Designing a minibinder against a DUF3828 domain-containing protein from Sphingobacteriaceae

Target sequence: MKKSIGLLLLLTLPFLSPAQNLTADKGAAMLKTFYTAYISLSSGENADLEASEAKLLALRRKYCTPACLKQFKILVEETDGDPIIKAQDSYKELIKTLVIKKDLKKPNRYAVSYIDLQGTHEKTTIYVTLIEQSGALKIAHLE

Starting binder: MSIRNFRFNFKNHPPRNIDEMKEAVRYIAEVLRYMLEEGEISRPQYARLRFLLRRLAAFLAELR

Predicted structure:
């Protein structure tokens, strides 16, 4: 972590760009809230596995459509990992590298990315499609 | 400390019901964390094993 401070600062410069106004976008704001909580709860540093699993389920039920909850179960079976983060584990420092960009190629799709600076240094990207249901934004599809 | 010196002493019998299975999952999660802290397994190994344990915990939560 300490040796990666310079790299982290370089990776955060695009997040501060005026051309990427993430704070004005309701979808980006919702995904920032959701992924911040999800990464923290899925951390392998959490001692109480049952408590964290219950909170993760509650978080998925709050933010995901029923179709996305079904997709989640299928993807876990197919990939043997958590499709929301595309990994088997997380840790809280990943939140510092979290970037959320609206995908200009597809309506209501966002690219959610993070970088494992304590491991592979590879960027992980999850494409998330949002839909509005009863005045609330929900996650409808993961890729 | 090696994994050989860390004895698995949960109970003298296998889990007999869902509650005891949940207790076993909790205990195994603690053992995995201890092994990671002691350097007996790597972080990728810990992540894989912990995720399998997460899947078991989720399955048990669906049972009565």
């Amino acid at each position: 972590m300490k040796k990666s401070i310079g790299l982290l600062l370089l990776l955060t410069l695009p997040f501060l760009s005026p051309a990427q106004n993430l704070t004005a976008d309701k979808g980006a704001a919702m995904l920032k809230t959701f992924y911040t909580a999800y990464i923290s709860l899925s951390s392998g540093e959490n001692a109480d596995l049952e408590a964290s699993e219950a909170k993760l389920l509650a978080l998925r039920r709050k933010y995901c459509t029923p179709a996305c909850l079904k997709q989640f179960k299928i993807l876990v079976e197919e990939t043997d990992g958590d499709p929301i983060i595309k990994a088997q584990d997380s840790y809280k420092e990943l939140i510092k590298t979290l970037v959320i960009k609206k995908d200009l190629k597809k309506p209501n799709r966002y690219a959610v990315s993070y970088i494992d600076l304590q491991g592979t240094h590879e960027k992980t990207t999850i494409y998330v499609t949002l839909i509005e249901q009863s005045g609330a934004l929900k996650i409808a599809h993961l890729e | 400390m090696s994994i050989r010196n860390f004895r698995f002493n949960f109970k003298n019998h296998p889990p007999r019901n869902i509650d005891e299975m949940k207790e076993a999952v909790r205990y195994i999660a603690e053992v995995l964390r201890y092994m990671l802290e002691e350097g007996e397994i790597s972080r990728p190994q810990y992540a894989r094993l912990r995720f399998l344990l997460r899947r078991l915990a989720a399955f048990l939560a669906e049972l009565r």

Every structure and binding outcome here is a computational prediction, not a laboratory measurement.

1. We begin with A47I+L52Y on the binder's second helix, where A47 rests against target D89 and L52 grazes target D80. Predicted affinity is about the same, so we keep the starting design. I47 adds target Q88 and Y52 hydrogen-bonds to D80, but binder F51 loses target V76, perhaps offsetting these gains.

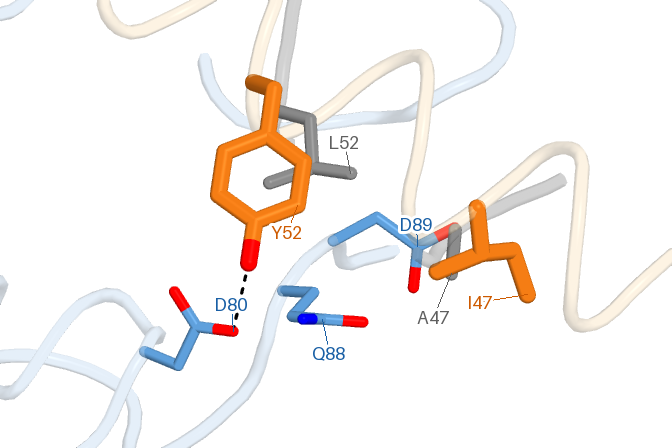
A47I+L52Y beside target D80, Q88 and D89, with old side chains gray, new ones orange and target residues blue. Throughout, dashed lines are the polar contacts of just the one model drawn; the text counts only contacts that most of the models share.

2. Next is R33N+A47L. R33, on the first helix, hydrogen-bonds to the backbone of target E45, while A47 meets target D89. The candidate comes out behind in the prediction. It has no reliable modelled placement, so the cause is unclear.

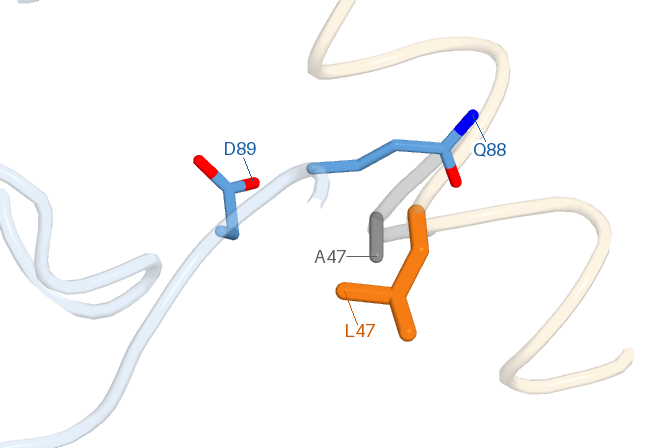
A47L beside target Q88 and D89.

3. In K22R+F51L, first-helix K22 only brushes target E50, whereas second-helix F51 nestles among target V76, D80, G81, D82 and Q88. Computed binding goes down. The pose is uncertain, but leucine may fill that site less well than an aromatic ring.

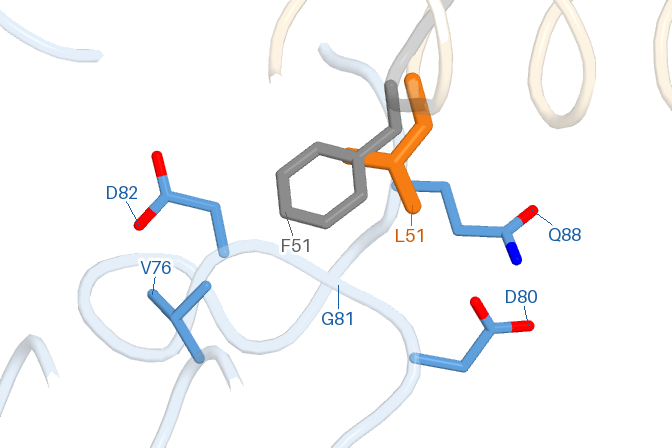
F51L among target V76, D80, G81, D82 and Q88.

4. R43H changes a second-helix arginine that skims target D89. Predicted affinity holds steady, and the edit is dropped. H43 makes no lasting contact, suggesting a peripheral position.

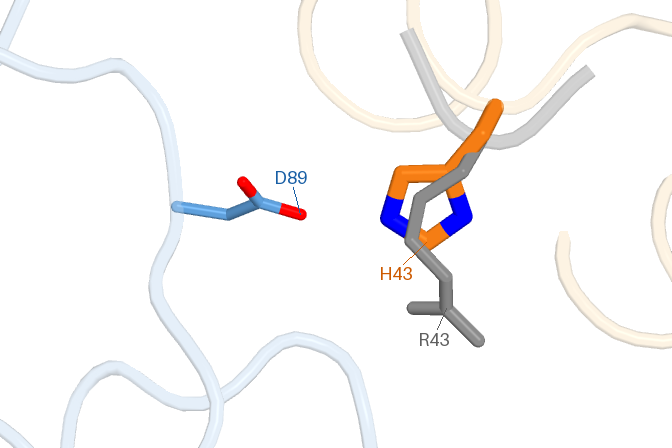
R43H near target D89.

5. Now take V25I+R33H+R43E+R54E. V25 and R43 graze target L49 and D89, and R33 bonds to target E45. R54 lies against L49 and forms salt bridges with target E53 and D82, near target R60. Predicted affinity is far lower, with no dependable pose. Glutamate at 54 would plausibly repel those acids, though the other edits may contribute.

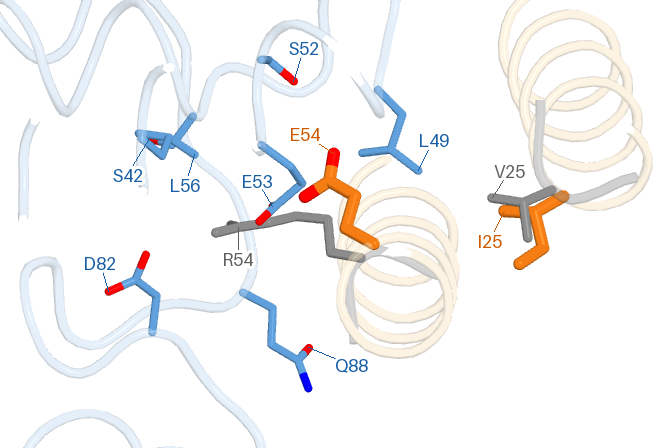
R54E+V25I overlaid on the earlier pose, near target L49, E53 and D82.

6. L52N replaces the leucine at the edge of target D80. Computed binding hardly moves, and we keep leucine. N52 finds no stable partner, and the original contact probably contributes little.

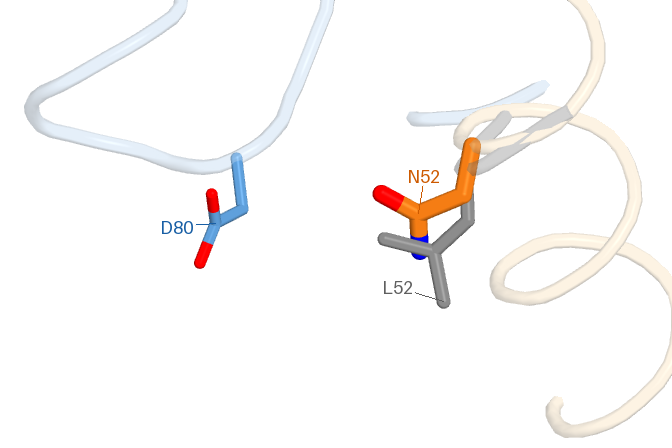
L52N beside target D80.

7. F6L+R33L alters a loop residue without a steady target partner and the arginine bonded to target E45. The prediction is about level, so neither edit is kept. L33 merely brushes target G44 and E45, while binder R50 gains contacts with target G44 and L49. The lost bond appears dispensable or compensated.

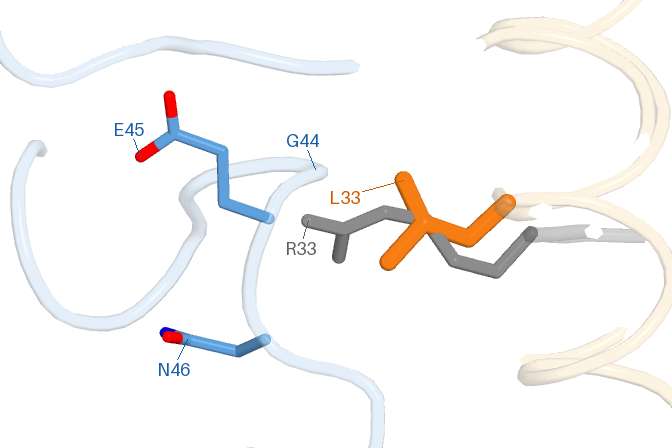
R33L beside target G44, E45 and N46.

8. In F6P+Q45A+R55A+A61R, only R55 starts out engaged, leaning on target V76 and pairing with target E77 and D80. The set is predicted to diminish binding. Lost salt bridges are a plausible cause, although no trustworthy pose is available to check.

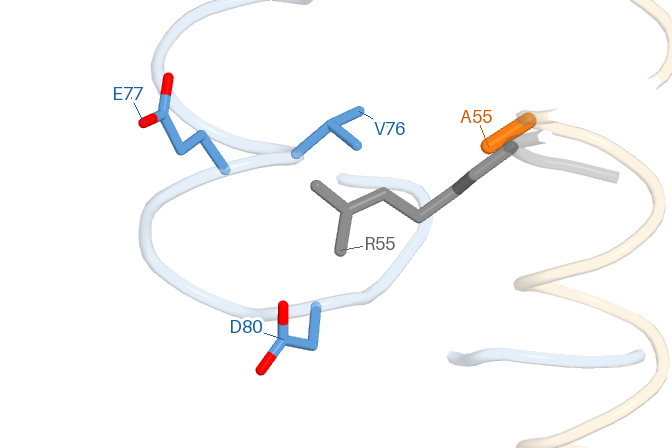
R55A beside target V76, E77 and D80.

9. A57M changes a second-helix alanine that has no regular contact with the target. Computed binding goes up sharply, making this the best design so far. M57 reaches target L49 and E50, and binder R50 also meets L49 as binder A29 and L53 let go. The long, flexible methionine probably covers this hydrophobic spot better.

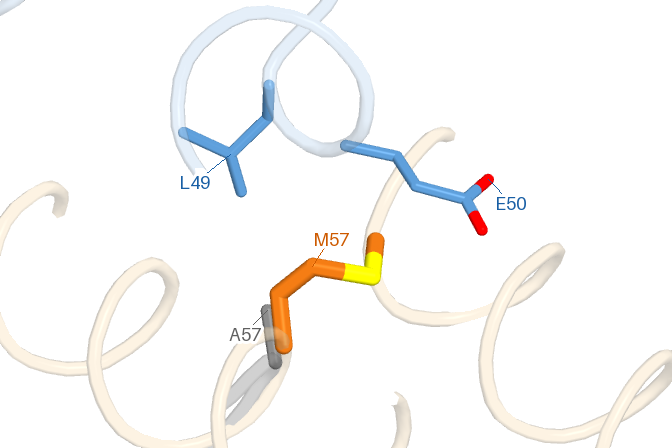
A57M beside target L49 and E50.

10. From there we try V25A+Y46I. V25 grazes target L49, and Y46 lies against target G44, hydrogen-bonding to its backbone. The candidate comes out far behind in the prediction. Neither replacement holds a contact. Isoleucine lacks tyrosine's reach and hydroxyl, while alanine might loosen the binder's own packing.

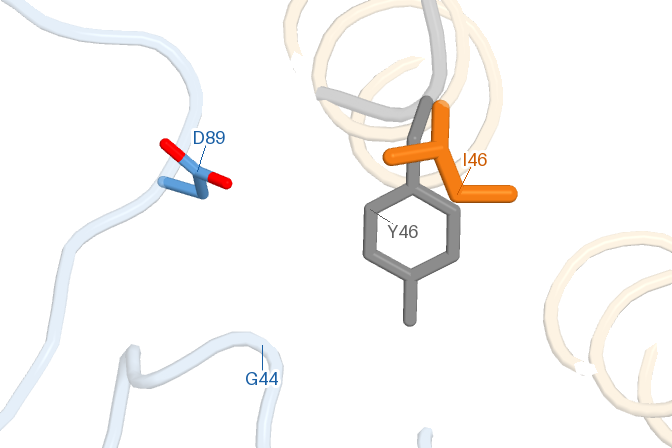
Y46I with target G44 and D89.

11. Consider R26I+F51Y+R54H+M57Y. R26 pairs with target E50, F51 sits by target G81, R54 bridges target E53 and D82, and M57 covers target L49. Predicted affinity is much lower, and the placement is unresolved. Lost charge pairs and crowding by the tyrosines could both contribute.

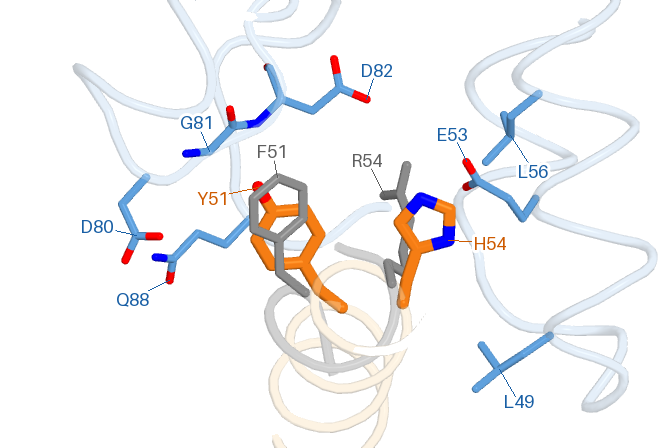
F51Y+R54H among target L49, E53, D80, G81, D82 and Q88.

12. R26D+L52Q replaces the first-helix arginine paired with target E50 and a leucine now lacking steady contact. The pair is predicted to boost binding and is carried forward. Despite nearby target acids D48 and E50, D26 hydrogen-bonds to the backbone of target L49 and E50, possibly capping the start of that helix. Q52 bonds to target D80, so either edit could be responsible.

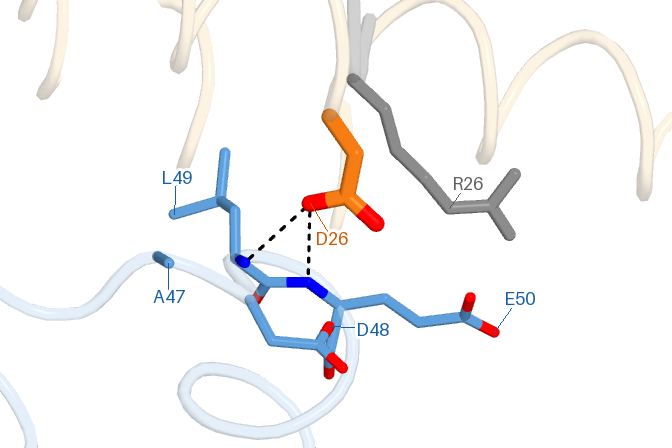
R26D beside target A47, D48, L49 and E50.

13. D26H+R50N changes that aspartate along with R50, which rests on target G44 and bonds to the backbone of target N46. Predicted affinity is lower than for the best design so far. H26 keeps the backbone bonds, but N50 scarcely reaches the target, and binder R54 loses target D82. Shortening residue 50 seems the likelier cause.

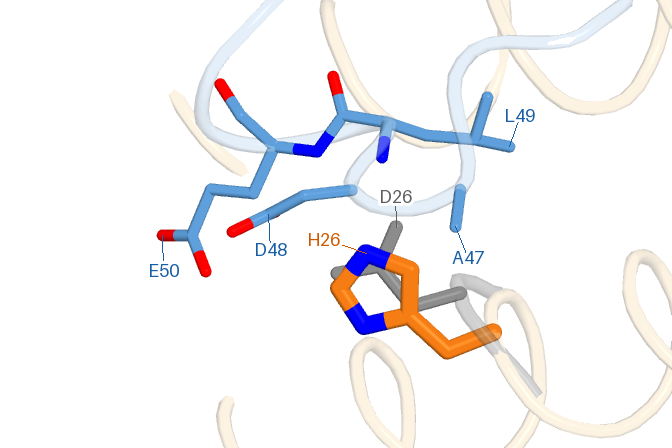
D26H beside target A47, D48, L49 and E50.

14. In N5K+N17T+R48H+R55K, the loop asparagines have no steady target partners, R48 touches target Q88, and R55 meets target V76 and D80. Computed binding is essentially unchanged, and the set is not adopted. H48 adds a hydrogen bond to Q88, and K55 preserves the packing and salt bridge, suggesting both are workable substitutes.

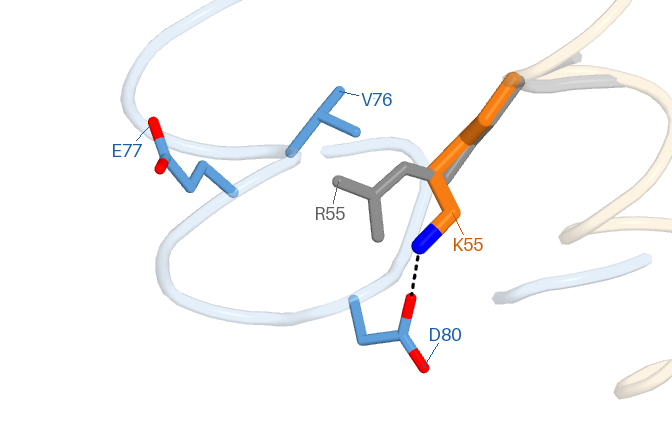
R55K beside target V76, E77 and D80.

15. V25A+R55E edits the valine bordering target L49 and the arginine paired with target D80. Computed binding goes down steeply. E55 still touches target V76, but the salt bridge disappears, as does binder Q52's bond to D80. Charge repulsion is plausible, yet V25A also appears in candidate 10 and could contribute to both losses.

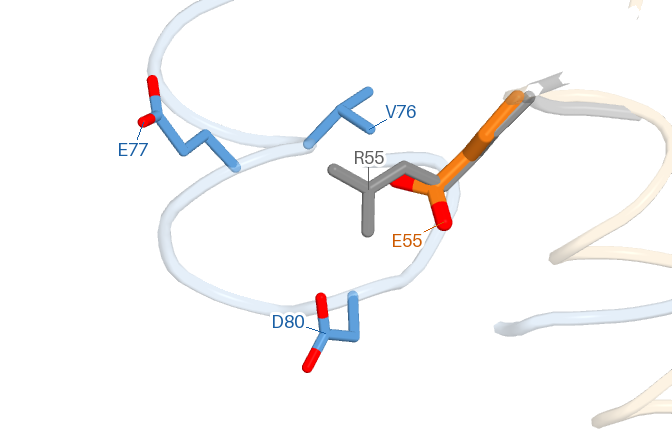
R55E beside target V76, E77 and D80.

16. Next comes N17T+R48H+R55K+A61I. R48 meets target Q88 and R55 meets target V76 and D80, while N17 and second-helix A61 lack lasting contacts. This candidate comes out ahead in the prediction and becomes the best design so far. I61 settles against target E53 and A54, and binder A58 also meets E53. Since the other edits bring no gain in candidate 14, alongside N5K, isoleucine's added packing is the likely reason.

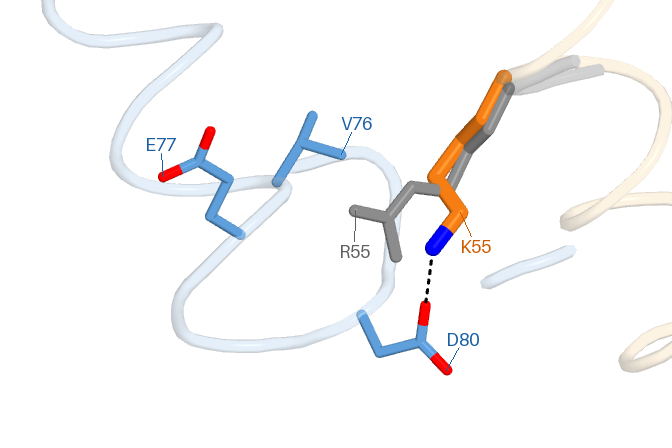
R55K with target V76, E77 and D80.

17. In K22L+R50Q+R54E+E62P, K22 now pairs with target E50, R50 holds target G44 and N46, R54 bridges target E53 and D82, and E62 pairs with target K73. The edits are predicted to diminish binding greatly. No credible pose emerges. Charge reversal at 54 is again suspect, though proline could also disturb the helix.

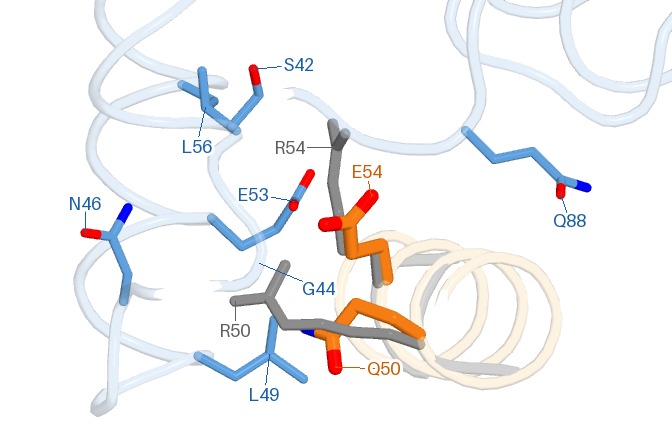
R54E+R50Q overlaid on the earlier pose, near target G44, N46, L49 and E53.

18. With S2N+N5K+K22I+Q45E, only K22 has a steady partner beforehand, target E50. Predicted affinity stays about level, and the edits are set aside. I22 keeps the packing without the salt bridge, while binder R64 pairs with E50 and binder I61 reaches target L57, perhaps compensating.

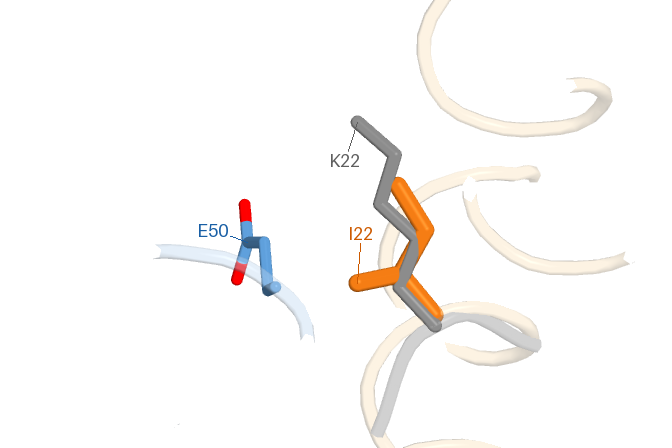
K22I beside target E50.

The overall best is candidate 16, carrying N17T+R26D+R48H+L52Q+R55K+A57M+A61I, with a confidently modelled interface and far higher predicted affinity than the start.

Final binder: MSIRNFRFNFKNHPPRTIDEMKEAVDYIAEVLRYMLEEGEISRPQYAHLRFQLRKLMAFLIELR

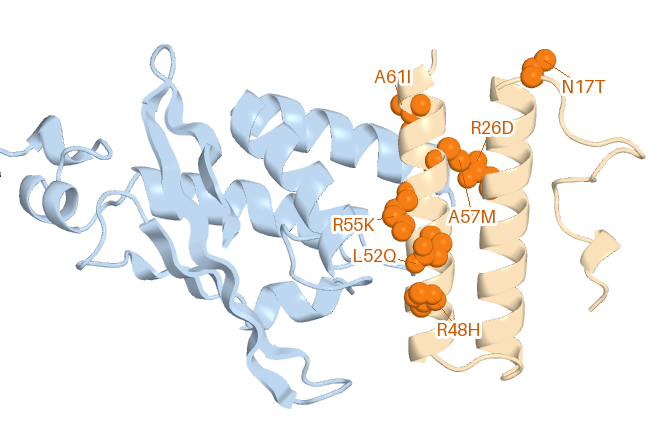
The final complex, with the target pale blue, the binder pale orange and side chains that differ from the start as orange spheres.

So what does this target want? The predictions favor a second helix that combines nonpolar packing with positive charge. Methionine at binder position 57, over target L49, has the clearest support, and isoleucine at 61 probably extends that packing. Arginine at 54 suits target E53 and D82, and arginine or lysine at 55 suits target D80.

On the less direct evidence of combined edits, the predictions also favor keeping binder F51 in its site around target G81, and binder Y46 and R50 long enough to hydrogen-bond to the target loop at G44 and N46. Binder D26 and Q52 are favored together, so an acid can fit near target acids when it has backbone partners. Avoid acids at binder positions 54 and 55, and be wary of shrinking 25, 46, 50, 51 or 55.